Interviewer: The target is regulatory protein RecX from Bacteroidota: MPKQLTPEKALDRAQWLCSQSEKCISDIKLKLTQWGIEPNEKQRIIDSLIADGFINEDRFAQTYARDKARFSKWGPRKIEIALRAKRINTETIEKALSCIQNIMSSDNLFEILSKKAKTVRYKDVYDLKSKLLRFGVSRGFDYGEVLNATEKIITHK

The starting nanobody, numbered sequentially like the target, is: QVQLVESGGGLVQAGGSLRLSCAASGYTFSDYTMGWFRQAPGKEREGVAAMLWFGERALYADSVKGRFTISRDKGKNTVYLQMDSLKPEDTATYYCAASRFKFFRPGDLQWGQGTQVTVSS

Predicted complex (target, then binder):
Amino acid sequence: MPKQLTPEKALDRAQWLCSQSEKCISDIKLKLTQWGIEPNEKQRIIDSLIADGFINEDRFAQTYARDKARFSKWGPRKIEIALRAKRINTETIEKALSCIQNIMSSDNLFEILSKKAKTVRYKDVYDLKSKLLRFGVSRGFDYGEVLNATEKIITHK
Amino acid sequence: QVQLVESGGGLVQAGGSLRLSCAASGYTFSDYTMGWFRQAPGKEREGVAAMLWFGERALYADSVKGRFTISRDKGKNTVYLQMDSLKPEDTATYYCAASRFKFFRPGDLQWGQGTQVTVSS
Repeated sequence: MPKQLTPEKALDRAQWLCSQSEKCISDIKLKLTQWGIEPNEKQRIIDSLIADGFINEDRFAQTYARDKARFSKWGPRKIEIALRAKRINTETIEKALSCIQNIMSSDNLFEILSKKAKTVRYKDVYDLKSKLLRFGVSRGFDYGEVLNATEKIITHK
Repeated sequence: QVQLVESGGGLVQAGGSLRLSCAASGYTFSDYTMGWFRQAPGKEREGVAAMLWFGERALYADSVKGRFTISRDKGKNTVYLQMDSLKPEDTATYYCAASRFKFFRPGDLQWGQGTQVTVSS
């Protein structure tokens, strides 16, 4: 169980956490709740972290989106849903998604679906198409883009 | 671009002390947050201490508070990690790190080569 902290010790620990990696407001609020910090002090600590630059939700969202696109191979819709769950506002999400458009090129989606096609079991070409469409959409890619990439894969097989 | 060179590692008995140094090259030393990370075999690299630029705010991992002190030499572009009351669990490769921001920013960190610290029981 996390230990109850004074507001001063909670601020110090939050500054340490933020200094080690980007944090969003909601993640720090959760930590402060776990440390037993009262609502008024919680908001004061958050305001201090923002004012001093320890928290910046544009930086957080852009880093999160880049990492999920690069390493987890998530599409924009999945990234957007995750950022909304972290209570990141719409404008910040839109900026983060625009920053990863280069990573989300049609060539990248084609490569992702091509690798899936090598491992998936299917009965016929229509079954393969259906499975690739479901896979691409479930990873958060646009249906039209997944359809286009799937057709290229099937045509060149 | 900052180049970082660590020194001062070695073998020491538990309870002993070591002082690590990190020489930074670059004309913007005062604009960097600098600090120390460590990595034991089979473990993830973890933060140890950070010195925020300009404000001279020192931050520490809970595991080293009261035993380790980060400091800087205003004349030499050097940060130090004084490590007292060393324990065997402090055994690791210690890395100096620098960031251009008020805090460390993963993905934009500059790293040194590392220096080995071994604490025998």

All structures and binding effects discussed here are computed predictions, not laboratory measurements.

What happens with F to A at position 104 and G to S at position 107, in the binder's CDR3?

Designer: The pair is predicted to weaken binding, so the start remains the running best. F104 has a backbone-to-backbone hydrogen bond with target S19, while G107 has no stable partner. The variant cannot be placed reliably, and neither change can be blamed alone.

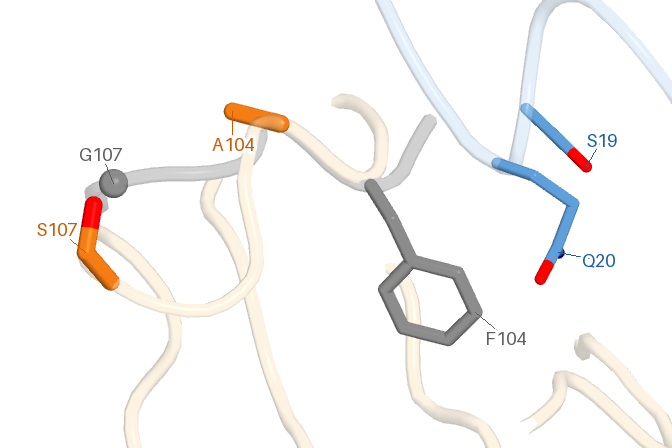
F to A at position 104 and G to S at position 107 are overlaid on the earlier pose near S19 and Q20, with old side chains gray, new ones orange and target residues blue. Here and below, any dashes link polar atoms that lie close in one sampled model; a bond that most other predictions lack is treated as absent in the text.

Interviewer: And L to M at position 59, in CDR2?

Designer: It scores about the same, so L59 stays. Methionine keeps leucine's packing against target Q15 and W16 and also reaches D12. Elsewhere, binder W53 replaces L52 against target F54, and a hydrogen bond to target Q20 appears as the one to S19 disappears. These exchanges may cancel out.

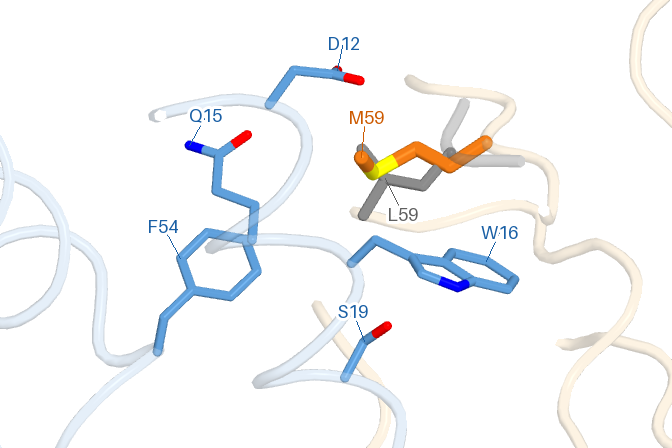
L to M at position 59 is shown with target D12, Q15, W16, S19 and F54.

Interviewer: What about K to E at position 102, in CDR3?

Designer: This variant is predicted to bind far more tightly and becomes the running best. Lysine has no lasting contact, whereas glutamate grazes target R59. A negative charge plausibly suits that arginine better, but so light a touch hardly explains the whole gain, especially as binder D108 now lies near the similarly charged target D67.

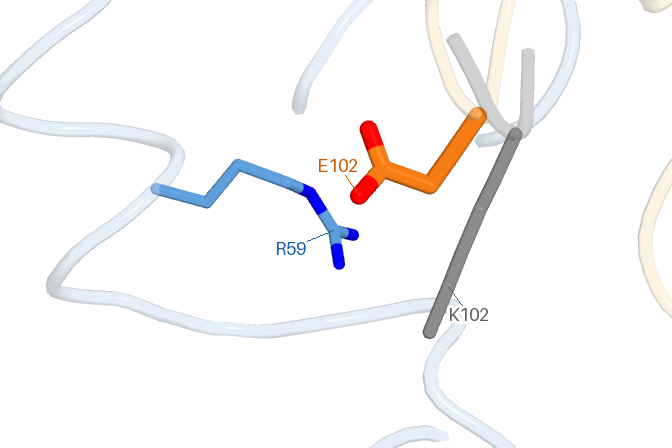
K to E at position 102 appears in the new pose beside target R59.

Interviewer: On that background, how do F to A at position 104 and G to S at position 107 fare?

Designer: They are strongly disfavored by the calculation and are dropped. In the running best, F104 bonds to the backbone of target S19 and rests against Q20, while G107 brushes target F71. Losing the ring may unseat the loop, though the variant has no dependable pose to show it.

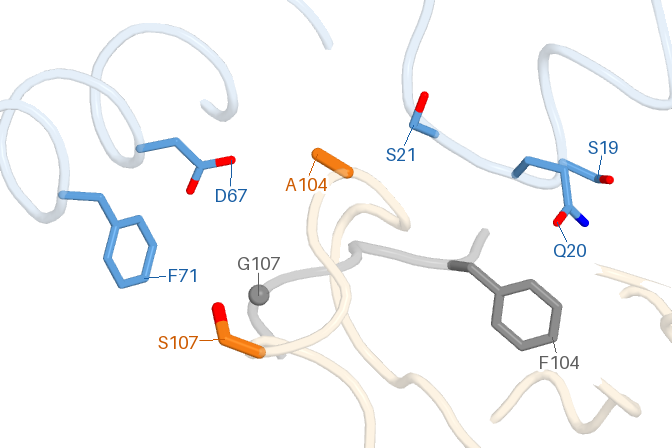
F to A at position 104 and G to S at position 107 are overlaid on the earlier pose near target S19, Q20, D67 and F71.

Interviewer: What does R to F at position 105 do?

Designer: It is far inferior by the score, so R105 stays. This CDR3 arginine packs against target T63 and hydrogen-bonds to it, despite the nearby positive R66. A phenyl ring cannot make that bond, which may matter, but the variant's placement is uncertain.

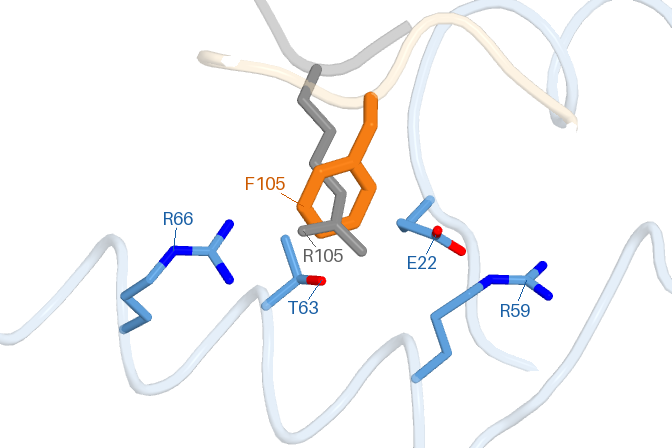
R to F at position 105 is shown with target E22, R59, T63 and R66.

Interviewer: And R to D at position 105?

Designer: That is predicted to weaken binding greatly and is discarded. Aspartate might seem a match for target R66, yet no reliable pose emerges. Both replacements suggest that arginine's reach and hydrogen bonding outweigh the local repulsion.

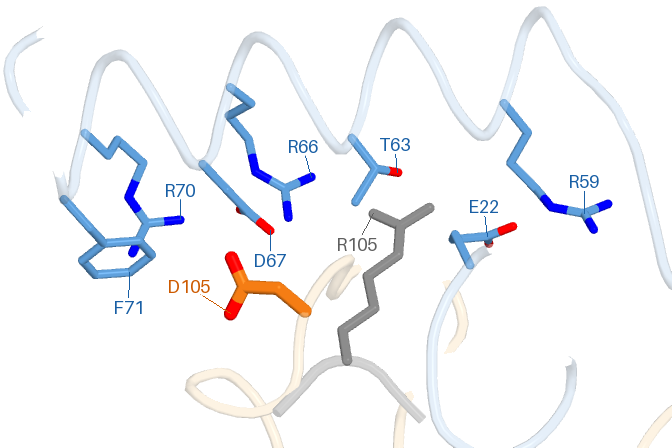
R to D at position 105 is overlaid on the earlier pose near target E22, R59, T63 and R66.

Interviewer: Suppose R to F at position 105 comes with G to S at position 107?

Designer: The calculation strongly disfavors the pair, leaving the running best unchanged. This time there is a pose: S107 hydrogen-bonds to target D67, while F105 bonds to the backbone of target S19 instead of contacting T63. Binder F103 also loses its packing on target S19 and R59, suggesting a rearranged loop.

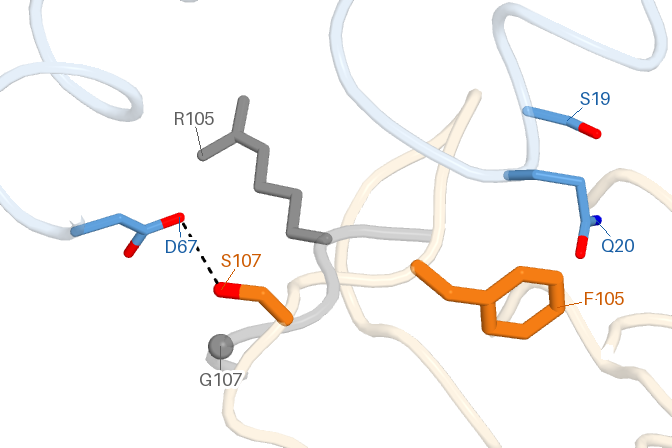
R to F at position 105 and G to S at position 107 appear in the new pose with target S19, Q20 and D67.

Interviewer: How about F to M at position 103 with G to S at position 107?

Designer: Together they are predicted to strengthen binding, giving a new running best. Flexible M103 keeps contact with target C18, S19 and F54, and trades G53 and R59 for E22. S107 adds a hydroxyl, hydrogen-bonds to target D67 and lies against F71. Binder E102 also settles against target R59, and binder D108 no longer crowds D67. The credit belongs to the pair.

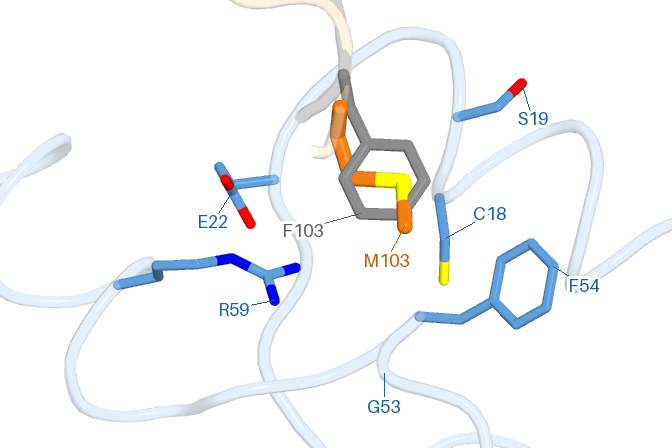
F to M at position 103 is shown among target C18, S19, E22, G53, F54 and R59.

Interviewer: Back in CDR2, what follows from L to D at position 52?

Designer: The variant is predicted to bind far more weakly, so L52 is retained. Leucine sits against target F54, an aromatic surface that probably suits a charged carboxylate poorly. The new contacts are too uncertain to describe.

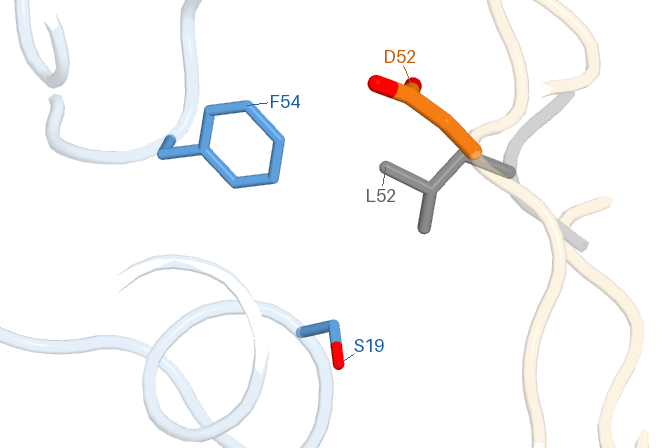
L to D at position 52 is overlaid on the earlier pose near target S19 and F54.

Interviewer: And F to V at position 104?

Designer: It is far inferior by the score and is not kept. F104 now packs against target S19 and Q20 alongside its backbone bond, while the valine variant finds no convincing pose. Valine is hydrophobic too, but may be too short or branch too near the backbone.

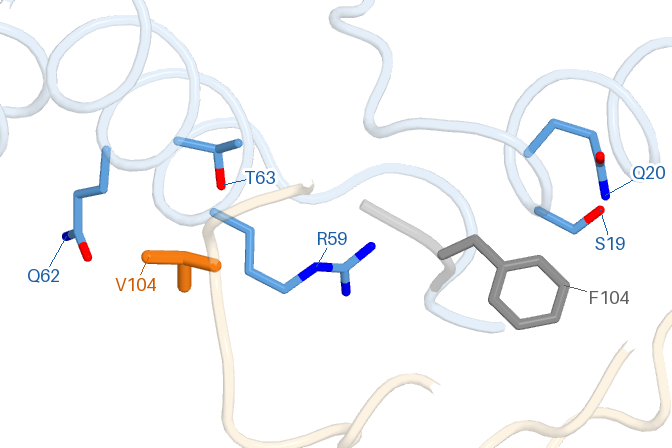
F to V at position 104 is overlaid on the earlier pose near target S19, Q20, R59 and T63.

Interviewer: What of M to F at position 103 with S to E at position 107?

Designer: They are predicted to weaken binding sharply, so M103 and S107 remain. F103 reaches target R59 but lacks methionine's contacts with C18 and F54. E107 forms a salt bridge with target R66, yet puts negative charge beside D67, serine's former partner. Binder R105 also loses its salt bridge to target E22. Either change could be responsible.

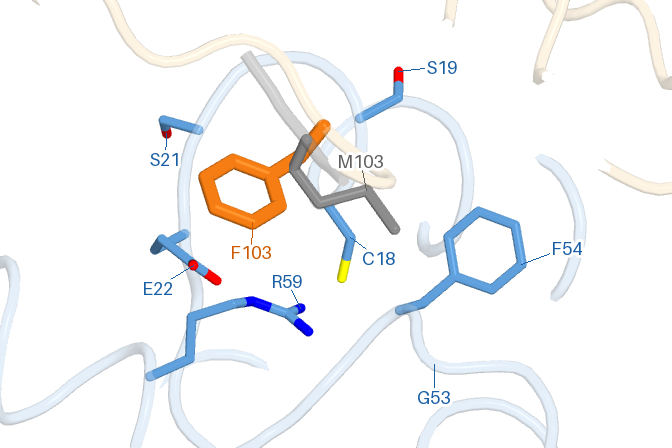
M to F at position 103 is shown with target C18, S19, E22, F54 and R59.

Interviewer: How does R to A at position 57 turn out?

Designer: It is heavily disfavored by the calculation, and R57 stays. This CDR2 arginine forms a salt bridge with target D52 and leans on F54. Alanine holds no steady contact, presumably for lack of both charge and length.

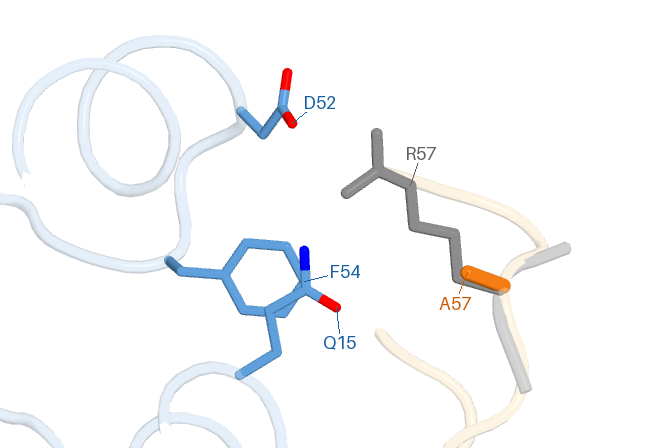
R to A at position 57 is shown with target Q15, D52 and F54.

Interviewer: What about F to E at position 104?

Designer: That variant is predicted to bind much more weakly and is set aside. Glutamate could in principle keep the backbone bond to target S19, but may be a poor substitute for the ring's packing against S19 and Q20. Without a trustworthy pose, that remains an inference.

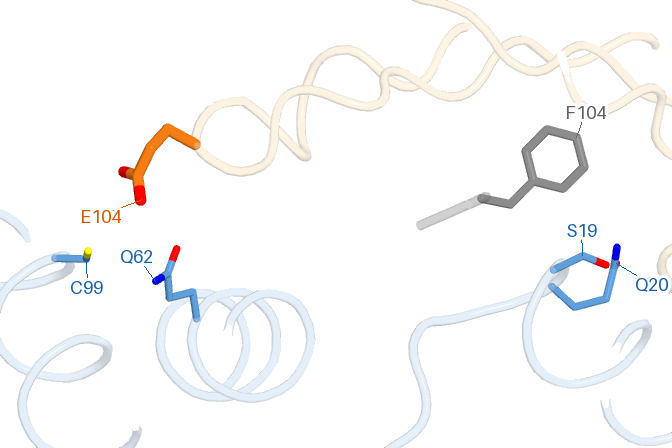
F to E at position 104 is overlaid on the earlier pose near target S19, Q20 and Q62.

Interviewer: And R to K at position 57 with M to P at position 103?

Designer: The combination is far inferior by the score, so neither carries forward. K57 engages target D12 and Q15 instead of D52 and F54. P103 touches target G53 and F54, giving up C18, S19 and E22. The binder shifts, and its K65 loses a salt bridge to target D12. Proline's rigidity may contribute, but the two effects cannot be separated.

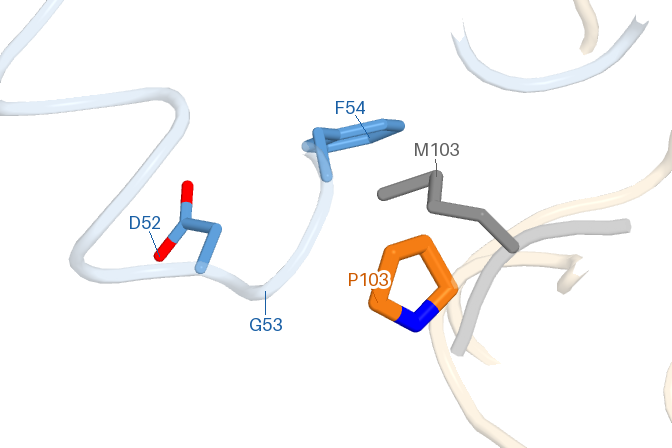
M to P at position 103 appears in the new pose with target D52, G53 and F54.

Interviewer: What happens with F to L at position 104?

Designer: Predicted binding is essentially unchanged, and the running best keeps F104. Leucine preserves the backbone bond to target S19 and the packing on Q20, though not the packing on S19. A sizeable hydrophobic side chain seems sufficient, even without a ring.

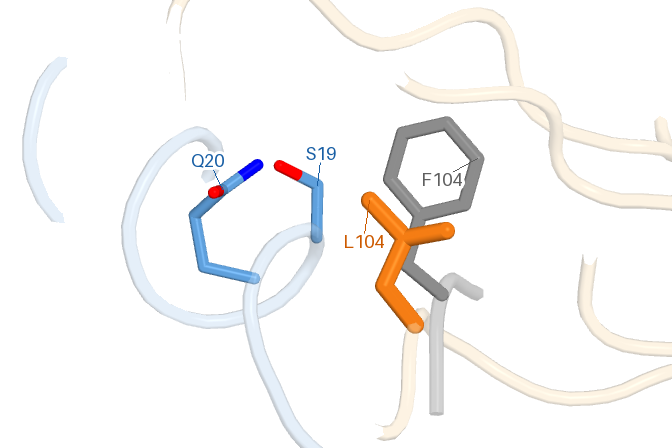
F to L at position 104 is shown with target S19 and Q20.

Interviewer: Which design is best overall?

Designer: The one carrying K to E at position 102, F to M at position 103 and G to S at position 107. It is far superior to the start by the score, with a moderately confident predicted interface: QVQLVESGGGLVQAGGSLRLSCAASGYTFSDYTMGWFRQAPGKEREGVAAMLWFGERALYADSVKGRFTISRDKGKNTVYLQMDSLKPEDTATYYCAASRFEMFRPSDLQWGQGTQVTVSS

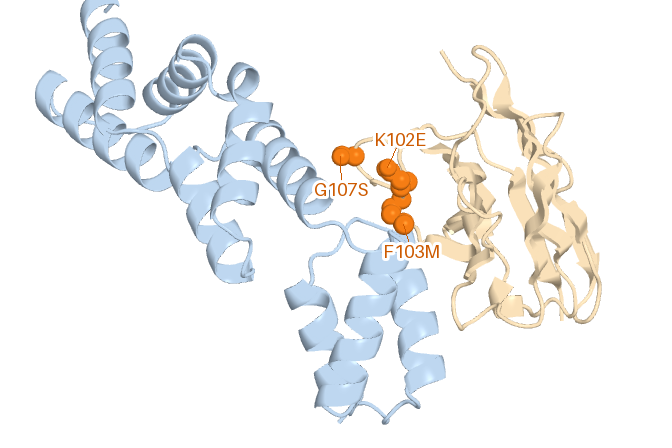
The final complex shows the target in pale blue and the binder in pale orange, with side chains that differ from the start as orange spheres.

Interviewer: What does this target want from a binder?

Designer: In CDR3, the predictions favor glutamate at 102 beside target R59, a large hydrophobic residue at 104 against target Q20, and arginine at 105 reaching target E22 and T63. They also favor, as a pair, methionine at 103 against target C18 and F54 and serine at 107 bonding to target D67.

In CDR2, they favor leucine at 52 on target F54, arginine at 57 paired with target D52, and leucine or methionine at 59 over target Q15 and W16. Framework D62 and K65 add modelled salt bridges to target R13 and D12, though no variant changes them.

They disfavor acidic residues at 52, 104 and 105, short side chains at 57 and 104, and phenylalanine at 105.